# Side-chain changes in an antibody against a DUF1905 protein

The target is a bacterial DUF1905 domain-containing protein: MNNKTYEFIAEIKKVPDIDGAYIEFPYDIKQEFGKGRVKVSATFNGESYNGSLVNMGLKNEDGSICYIIGIRKDIRQKINKQVGEKIKVTIKERE

The starting antibody Fv has a heavy chain (HC) and a light chain (LC), each numbered sequentially: VH: QVQLQQSGAELARPGASVKLSCKATGYDFIAYKYQWVKQRPGQGMEWIGAIALYFGTIRYTQKFKGKATLTADKSSSTAFMQLRSLASEDSAVYYCARAKPPFSKKYRYYWGQGTTLTVSS VL: QAVVTQESALTTSPGETVTLTCRSSTGAFTDRQYINWVQEKPDHLFTGLIGGTSNKAPGVPARFSGSLIGDKAALTITGAQTEDEAIYFCALRYKGQRVFGGGTKLTVL

All structures and outcomes described here are computed predictions, and none has been measured.

Step 1. With HC Asp28Tyr and LC Gly96Tyr, the modelled interface improves. In CDR-H1, Asp28 only grazes target Arg37, whereas Tyr28 rests against Arg37 and Val54. In CDR-L3, Gly96 has no lasting contact, but Tyr96 hydrogen-bonds to target Lys14 and covers Asp17, Ile18 and Asp19. HC Arg59 also gains a salt bridge to target Asp19, while HC Ile30 leaves Arg37. Both rings plausibly fill unused space, though their contributions cannot be separated. Both enter the parent sequence.

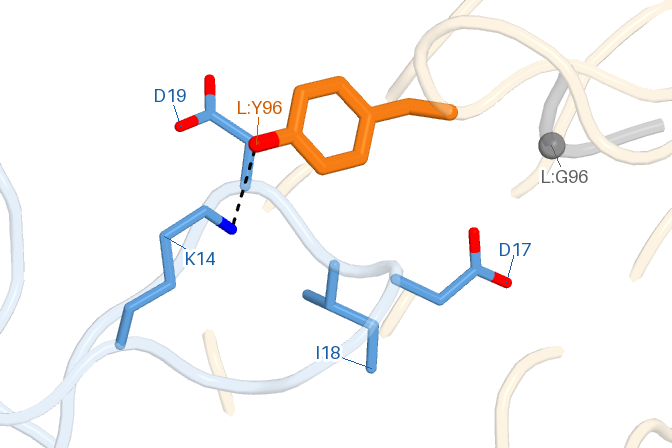
LC Gly96Tyr, with the old residue in gray, the new side chain in orange and target Lys14, Asp17, Ile18 and Asp19 in blue. Throughout, dashed lines are the polar contacts of just the one model drawn; the description keeps to bonds found in a majority of the models.

Step 2. HC Phe55Asp is predicted to bind much more weakly. In the parent, this CDR-H2 ring lies on target Val15, Ile18 and Gly70. The variant cannot be placed reliably, so its contacts are unknown, but a short, charged side chain probably suits this nonpolar patch poorly. Phe55 stays.

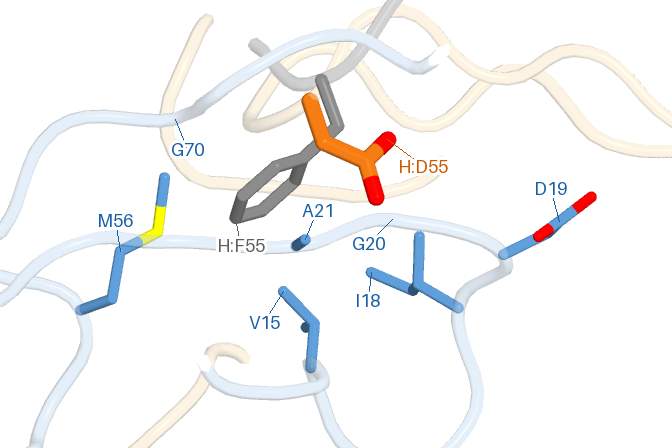
HC Phe55Asp, overlaid on the parent's pose, near target Val15, Ile18, Met56 and Gly70.

Step 3. HC Phe55Tyr comes out far behind in the prediction. Tyrosine keeps the contacts with target Val15, Ile18 and Gly70 and also touches Met56, so lost contacts do not explain the result. The added hydroxyl may be costly to bury without a partner, suggesting that this site dislikes polar groups even on a ring. The change is dropped.

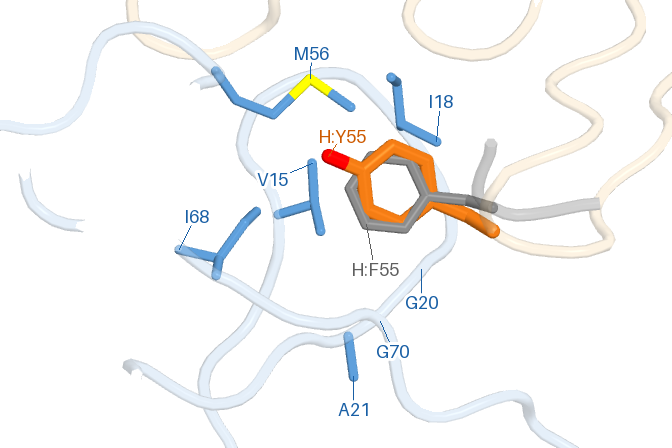
HC Phe55Tyr among target Val15, Ile18, Met56 and Gly70.

Step 4. HC Ala31Asp gives a predicted gain. Alanine in this CDR-H1 position touches only target Met56. Aspartate keeps that contact and forms a salt bridge with target Arg37, while HC Pro102 picks up target Pro16. Pairing opposite charges without sacrificing packing is the likely benefit. Asp31 joins the parent sequence.

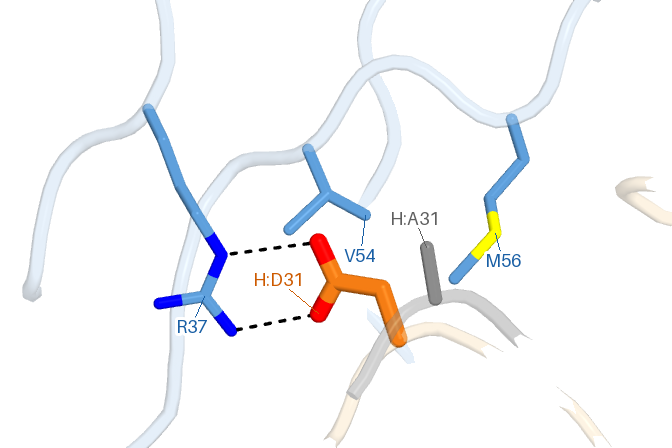
HC Ala31Asp beside target Arg37, Val54 and Met56.

Step 5. HC Ser104Thr leaves the modelled interface essentially unchanged. Either residue at this CDR-H3 position merely brushes target Met56 and Gly57, so the extra methyl group seems to find little to engage. The parent keeps serine.

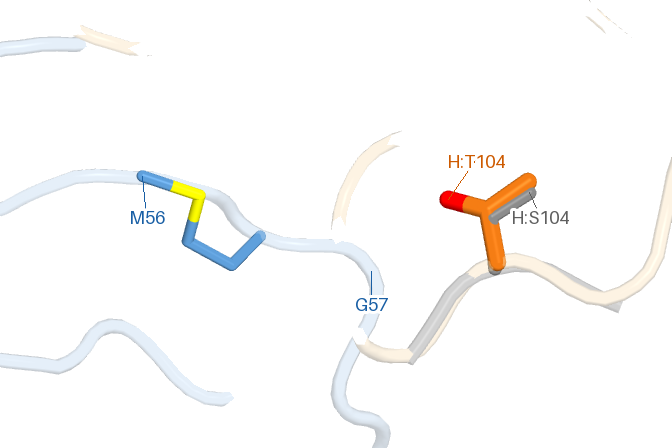
HC Ser104Thr near target Met56 and Gly57.

Step 6. LC Tyr34Leu comes out ahead in the prediction. Neither residue at this CDR-L1 position makes a persistent contact with the target, and HC Pro102 loses its contact with target Pro16. The contacts do not explain the gain, although an indirect effect on neighbouring loops is possible. Leu34 is carried forward.

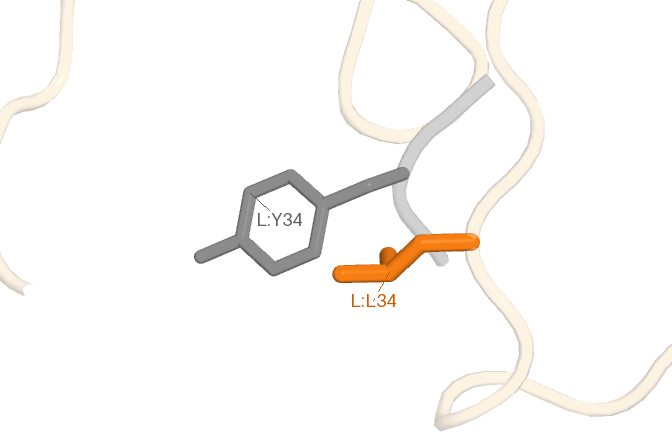
LC Tyr34Leu, with no target residue near enough to draw.

Step 7. HC Tyr54Arg with LC Arg93Gln makes the modelled interaction much weaker. Tyr54, in CDR-H2, hydrogen-bonds to the backbone of target Ser52 and Gly70 and lies against Val54 and Met56. Arginine gives this up and brings its positive charge near target Arg37. In CDR-L3, Gln93 trades a salt bridge with target Asp17 for a hydrogen bond to its backbone, and LC Arg98 loses its own bridge to Asp17. Either change could be responsible, and neither is kept.

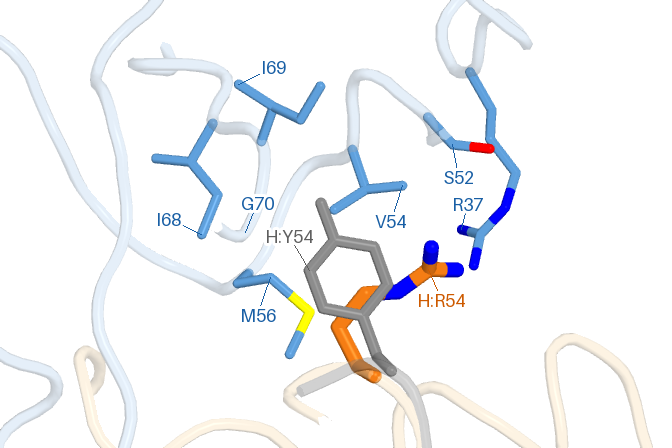
HC Tyr54Arg among target Arg37, Ser52, Val54, Met56 and Gly70.

Step 8. HC Thr57Asp comes out about level in the prediction. Threonine, in CDR-H2, skims target Ile18 and Asp19. Aspartate contacts both and hydrogen-bonds to the Asp19 backbone, but puts two negative charges close together. HC Arg59 also approaches the like-charged target Lys73, and HC Leu53 loses its backbone hydrogen bond to target Arg72. Gains and costs may cancel, and Thr57 remains.

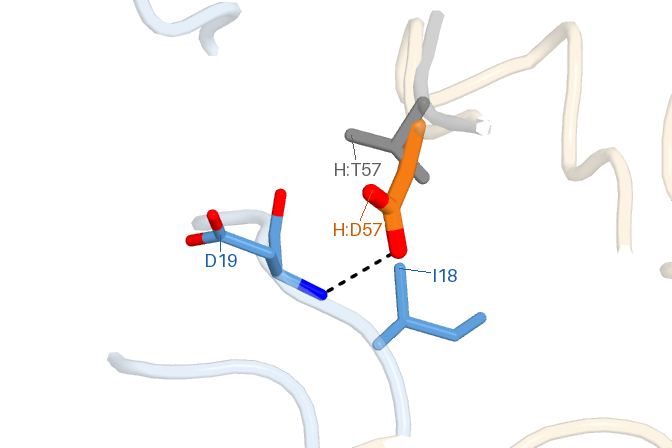
HC Thr57Asp next to target Ile18 and Asp19.

Step 9. With HC Pro101Ile and HC Phe103Leu, both in CDR-H3, the modelled interface deteriorates. Pro101 touches target Met56, while isoleucine contacts Ile18 instead. Phe103 spans target Pro16, Tyr22, Met56, Gly57 and Leu58, with a backbone hydrogen bond to Met56. Leucine keeps Tyr22 and Met56 and reaches Val15 and Ile68, but loses the rest, including that bond. The loop seems to sit differently, though this pair cannot show which change matters. Both are discarded.

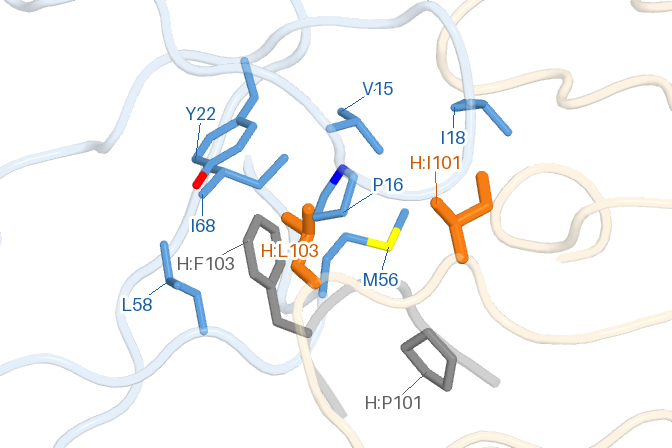
HC Pro101Ile and HC Phe103Leu with target Val15, Pro16, Ile18, Tyr22, Met56 and Leu58.

Step 10. HC Pro101Ile alone brings a predicted loss. Proline's contact with target Met56 gives way to glancing contacts with Val15, Pro16, Ile18 and Met56. As in step 9, HC Lys33 loses its hydrogen bond to the target Asp17 backbone and its packing on Ile18. Proline restricts the backbone and may hold the loop in a shape that fits, so this position is about more than hydrophobicity. Pro101 stays.

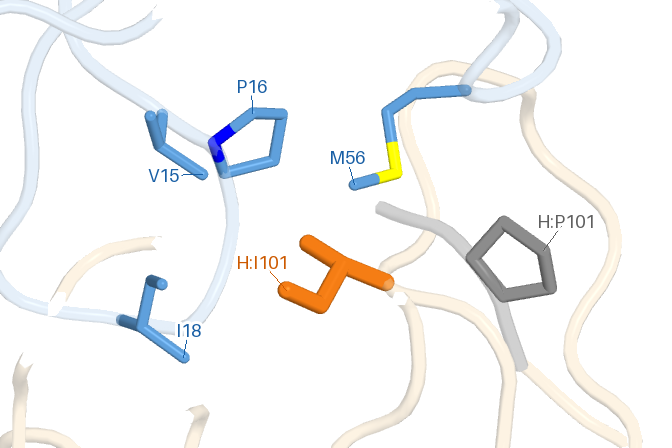
HC Pro101Ile near target Val15, Pro16, Ile18 and Met56.

Step 11. HC Thr57Asp plus HC Pro102Gln is predicted to bind more weakly. Asp57 meets target Ile18 and Asp19 as in step 8. In CDR-H3, Gln102 abandons proline's contacts with target Val15 and Met56 for a backbone hydrogen bond with Asp17, and HC Phe103 loses target Pro16. Since Asp57 alone is neutral, the glutamine is the likelier cause, perhaps by loosening the loop and removing nonpolar packing. Neither is adopted.

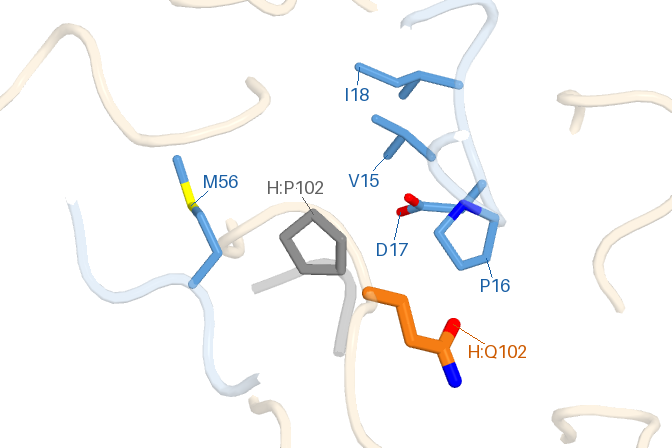
HC Pro102Gln with target Val15, Pro16, Asp17, Ile18 and Met56.

Step 12. HC Phe55His with LC Tyr96Ile produces a large predicted loss. The parent's Phe55 covers target Val15, Ile18, Met56 and Gly70, and its Tyr96 lies along Lys14 and Asp17 to Asp19. The variant has no dependable pose to inspect. A polar histidine faring badly would agree with steps 2 and 3, but the isoleucine may contribute too. The parent is unchanged.

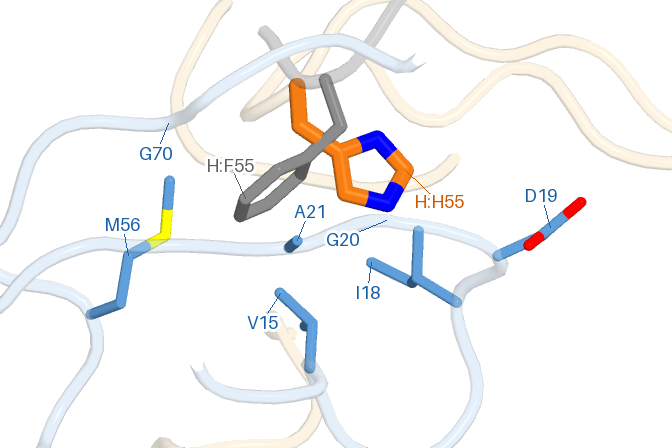
HC Phe55His, overlaid on the parent's pose, near target Val15, Ile18, Met56 and Gly70.

Step 13. After HC Asp31Glu, the modelled interaction gets weaker. Glutamate keeps the salt bridge to target Arg37 and the Met56 contact, and adds Val54. HC Leu53 loses its bond to target Arg72, but that also happens in the neutral step 8, so the contacts offer no clear explanation. The longer, more flexible side chain may simply fit less well. Asp31 is retained.

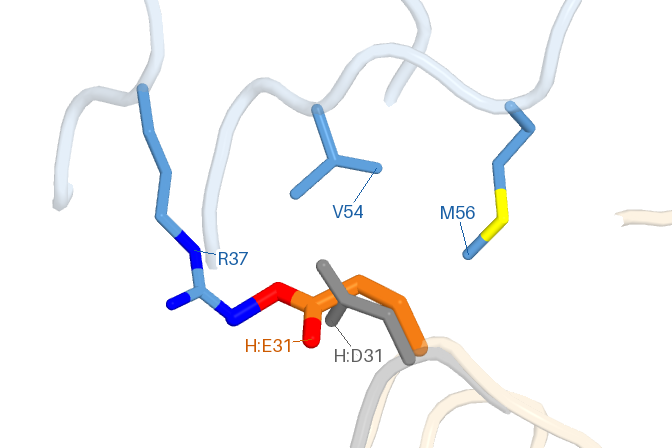
HC Asp31Glu beside target Arg37, Val54 and Met56.

Step 14. HC Asp31Arg comes out behind in the prediction. Arginine still touches target Met56 and hydrogen-bonds to the Asn55 backbone, but the salt bridge to Arg37 disappears, as does the packing of HC Lys33 on target Ile18. Taken with alanine and glutamate, this suggests that both negative charge and short length matter here. Aspartate stays.

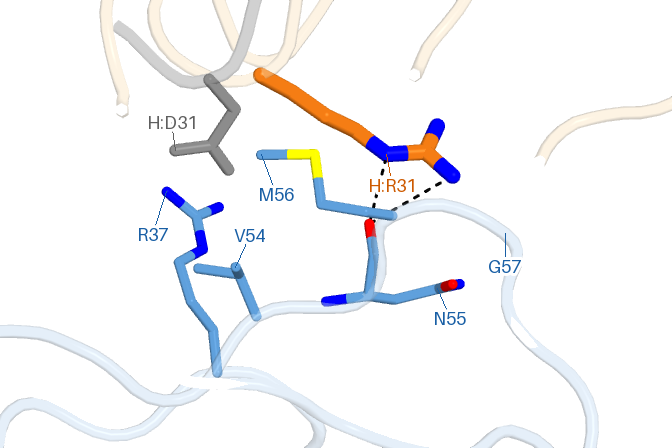
HC Asp31Arg near target Arg37, Asn55 and Met56.

Step 15. The modelled interface deteriorates with HC Ser104Thr and LC Tyr96Leu. Thr104 remains peripheral, just brushing target Met56. Leu96 still covers target Asp17, Ile18 and Asp19, but loses tyrosine's packing and hydrogen bond with Lys14. Because Thr104 is neutral on an earlier parent, the leucine probably accounts for the loss, lacking both the reach and the hydroxyl. Neither change is kept.

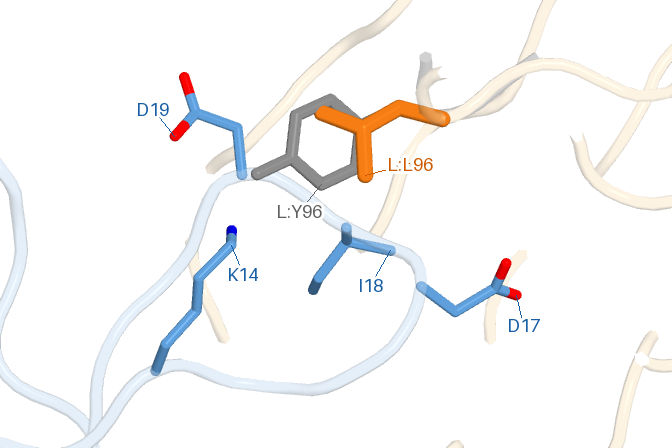
LC Tyr96Leu with target Lys14, Asp17, Ile18 and Asp19.

Step 16. HC Phe103Leu on its own is predicted to bind more weakly. This time leucine keeps the backbone hydrogen bond to target Met56, along with the Tyr22, Met56 and Leu58 contacts. It exchanges Pro16 and Gly57 for Val15 and Ile68, and HC Pro102 loses target Val15. A broad, flat ring seems to match this surface better than a branched side chain. Phe103 remains.

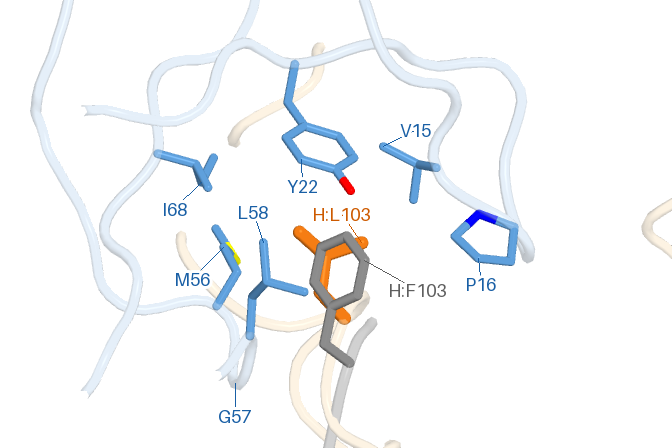
HC Phe103Leu among target Val15, Pro16, Tyr22, Met56, Gly57, Leu58 and Ile68.

The best design is the parent sequence reached in step 6, carrying HC Asp28Tyr, HC Ala31Asp, LC Tyr34Leu and LC Gly96Tyr. It has a confidently modelled interface and is predicted to bind much more tightly than the starting antibody.

Final sequence: VH: QVQLQQSGAELARPGASVKLSCKATGYYFIDYKYQWVKQRPGQGMEWIGAIALYFGTIRYTQKFKGKATLTADKSSSTAFMQLRSLASEDSAVYYCARAKPPFSKKYRYYWGQGTTLTVSS VL: QAVVTQESALTTSPGETVTLTCRSSTGAFTDRQLINWVQEKPDHLFTGLIGGTSNKAPGVPARFSGSLIGDKAALTITGAQTEDEAIYFCALRYKYQRVFGGGTKLTVL

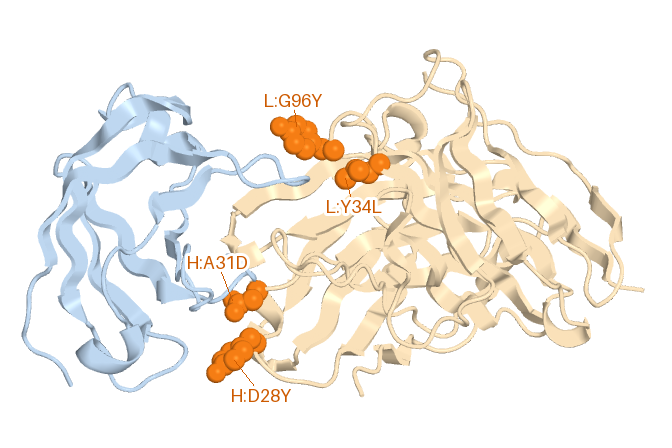
The final complex, with the target in pale blue, the antibody in pale orange and the changed side chains as orange spheres.

The predictions favor a nonpolar centre over target Val15, Ile18 and Met56, with phenylalanine at HC 55 and 103 and proline at HC 101 and probably 102. HC Tyr54 adds packing and hydrogen bonds to the target backbone, although it is never changed alone.

Around that centre, they favor matched polar partners. Target Arg37 takes a short acid at HC 31, with HC Tyr28 alongside, and target Lys14 pairs with the hydroxyl of LC Tyr96. Target Asp17 is met by HC Lys33, LC Arg93 and LC Arg98, and target Asp19 by HC Arg59. Leucine is preferred to tyrosine at LC 34 for reasons the contacts do not reveal.

The models argue against polar groups at HC 55, longer or positive side chains at HC 31, and replacing the CDR-H3 prolines or phenylalanine. They also disfavor trading existing packing or salt bridges for a new backbone hydrogen bond.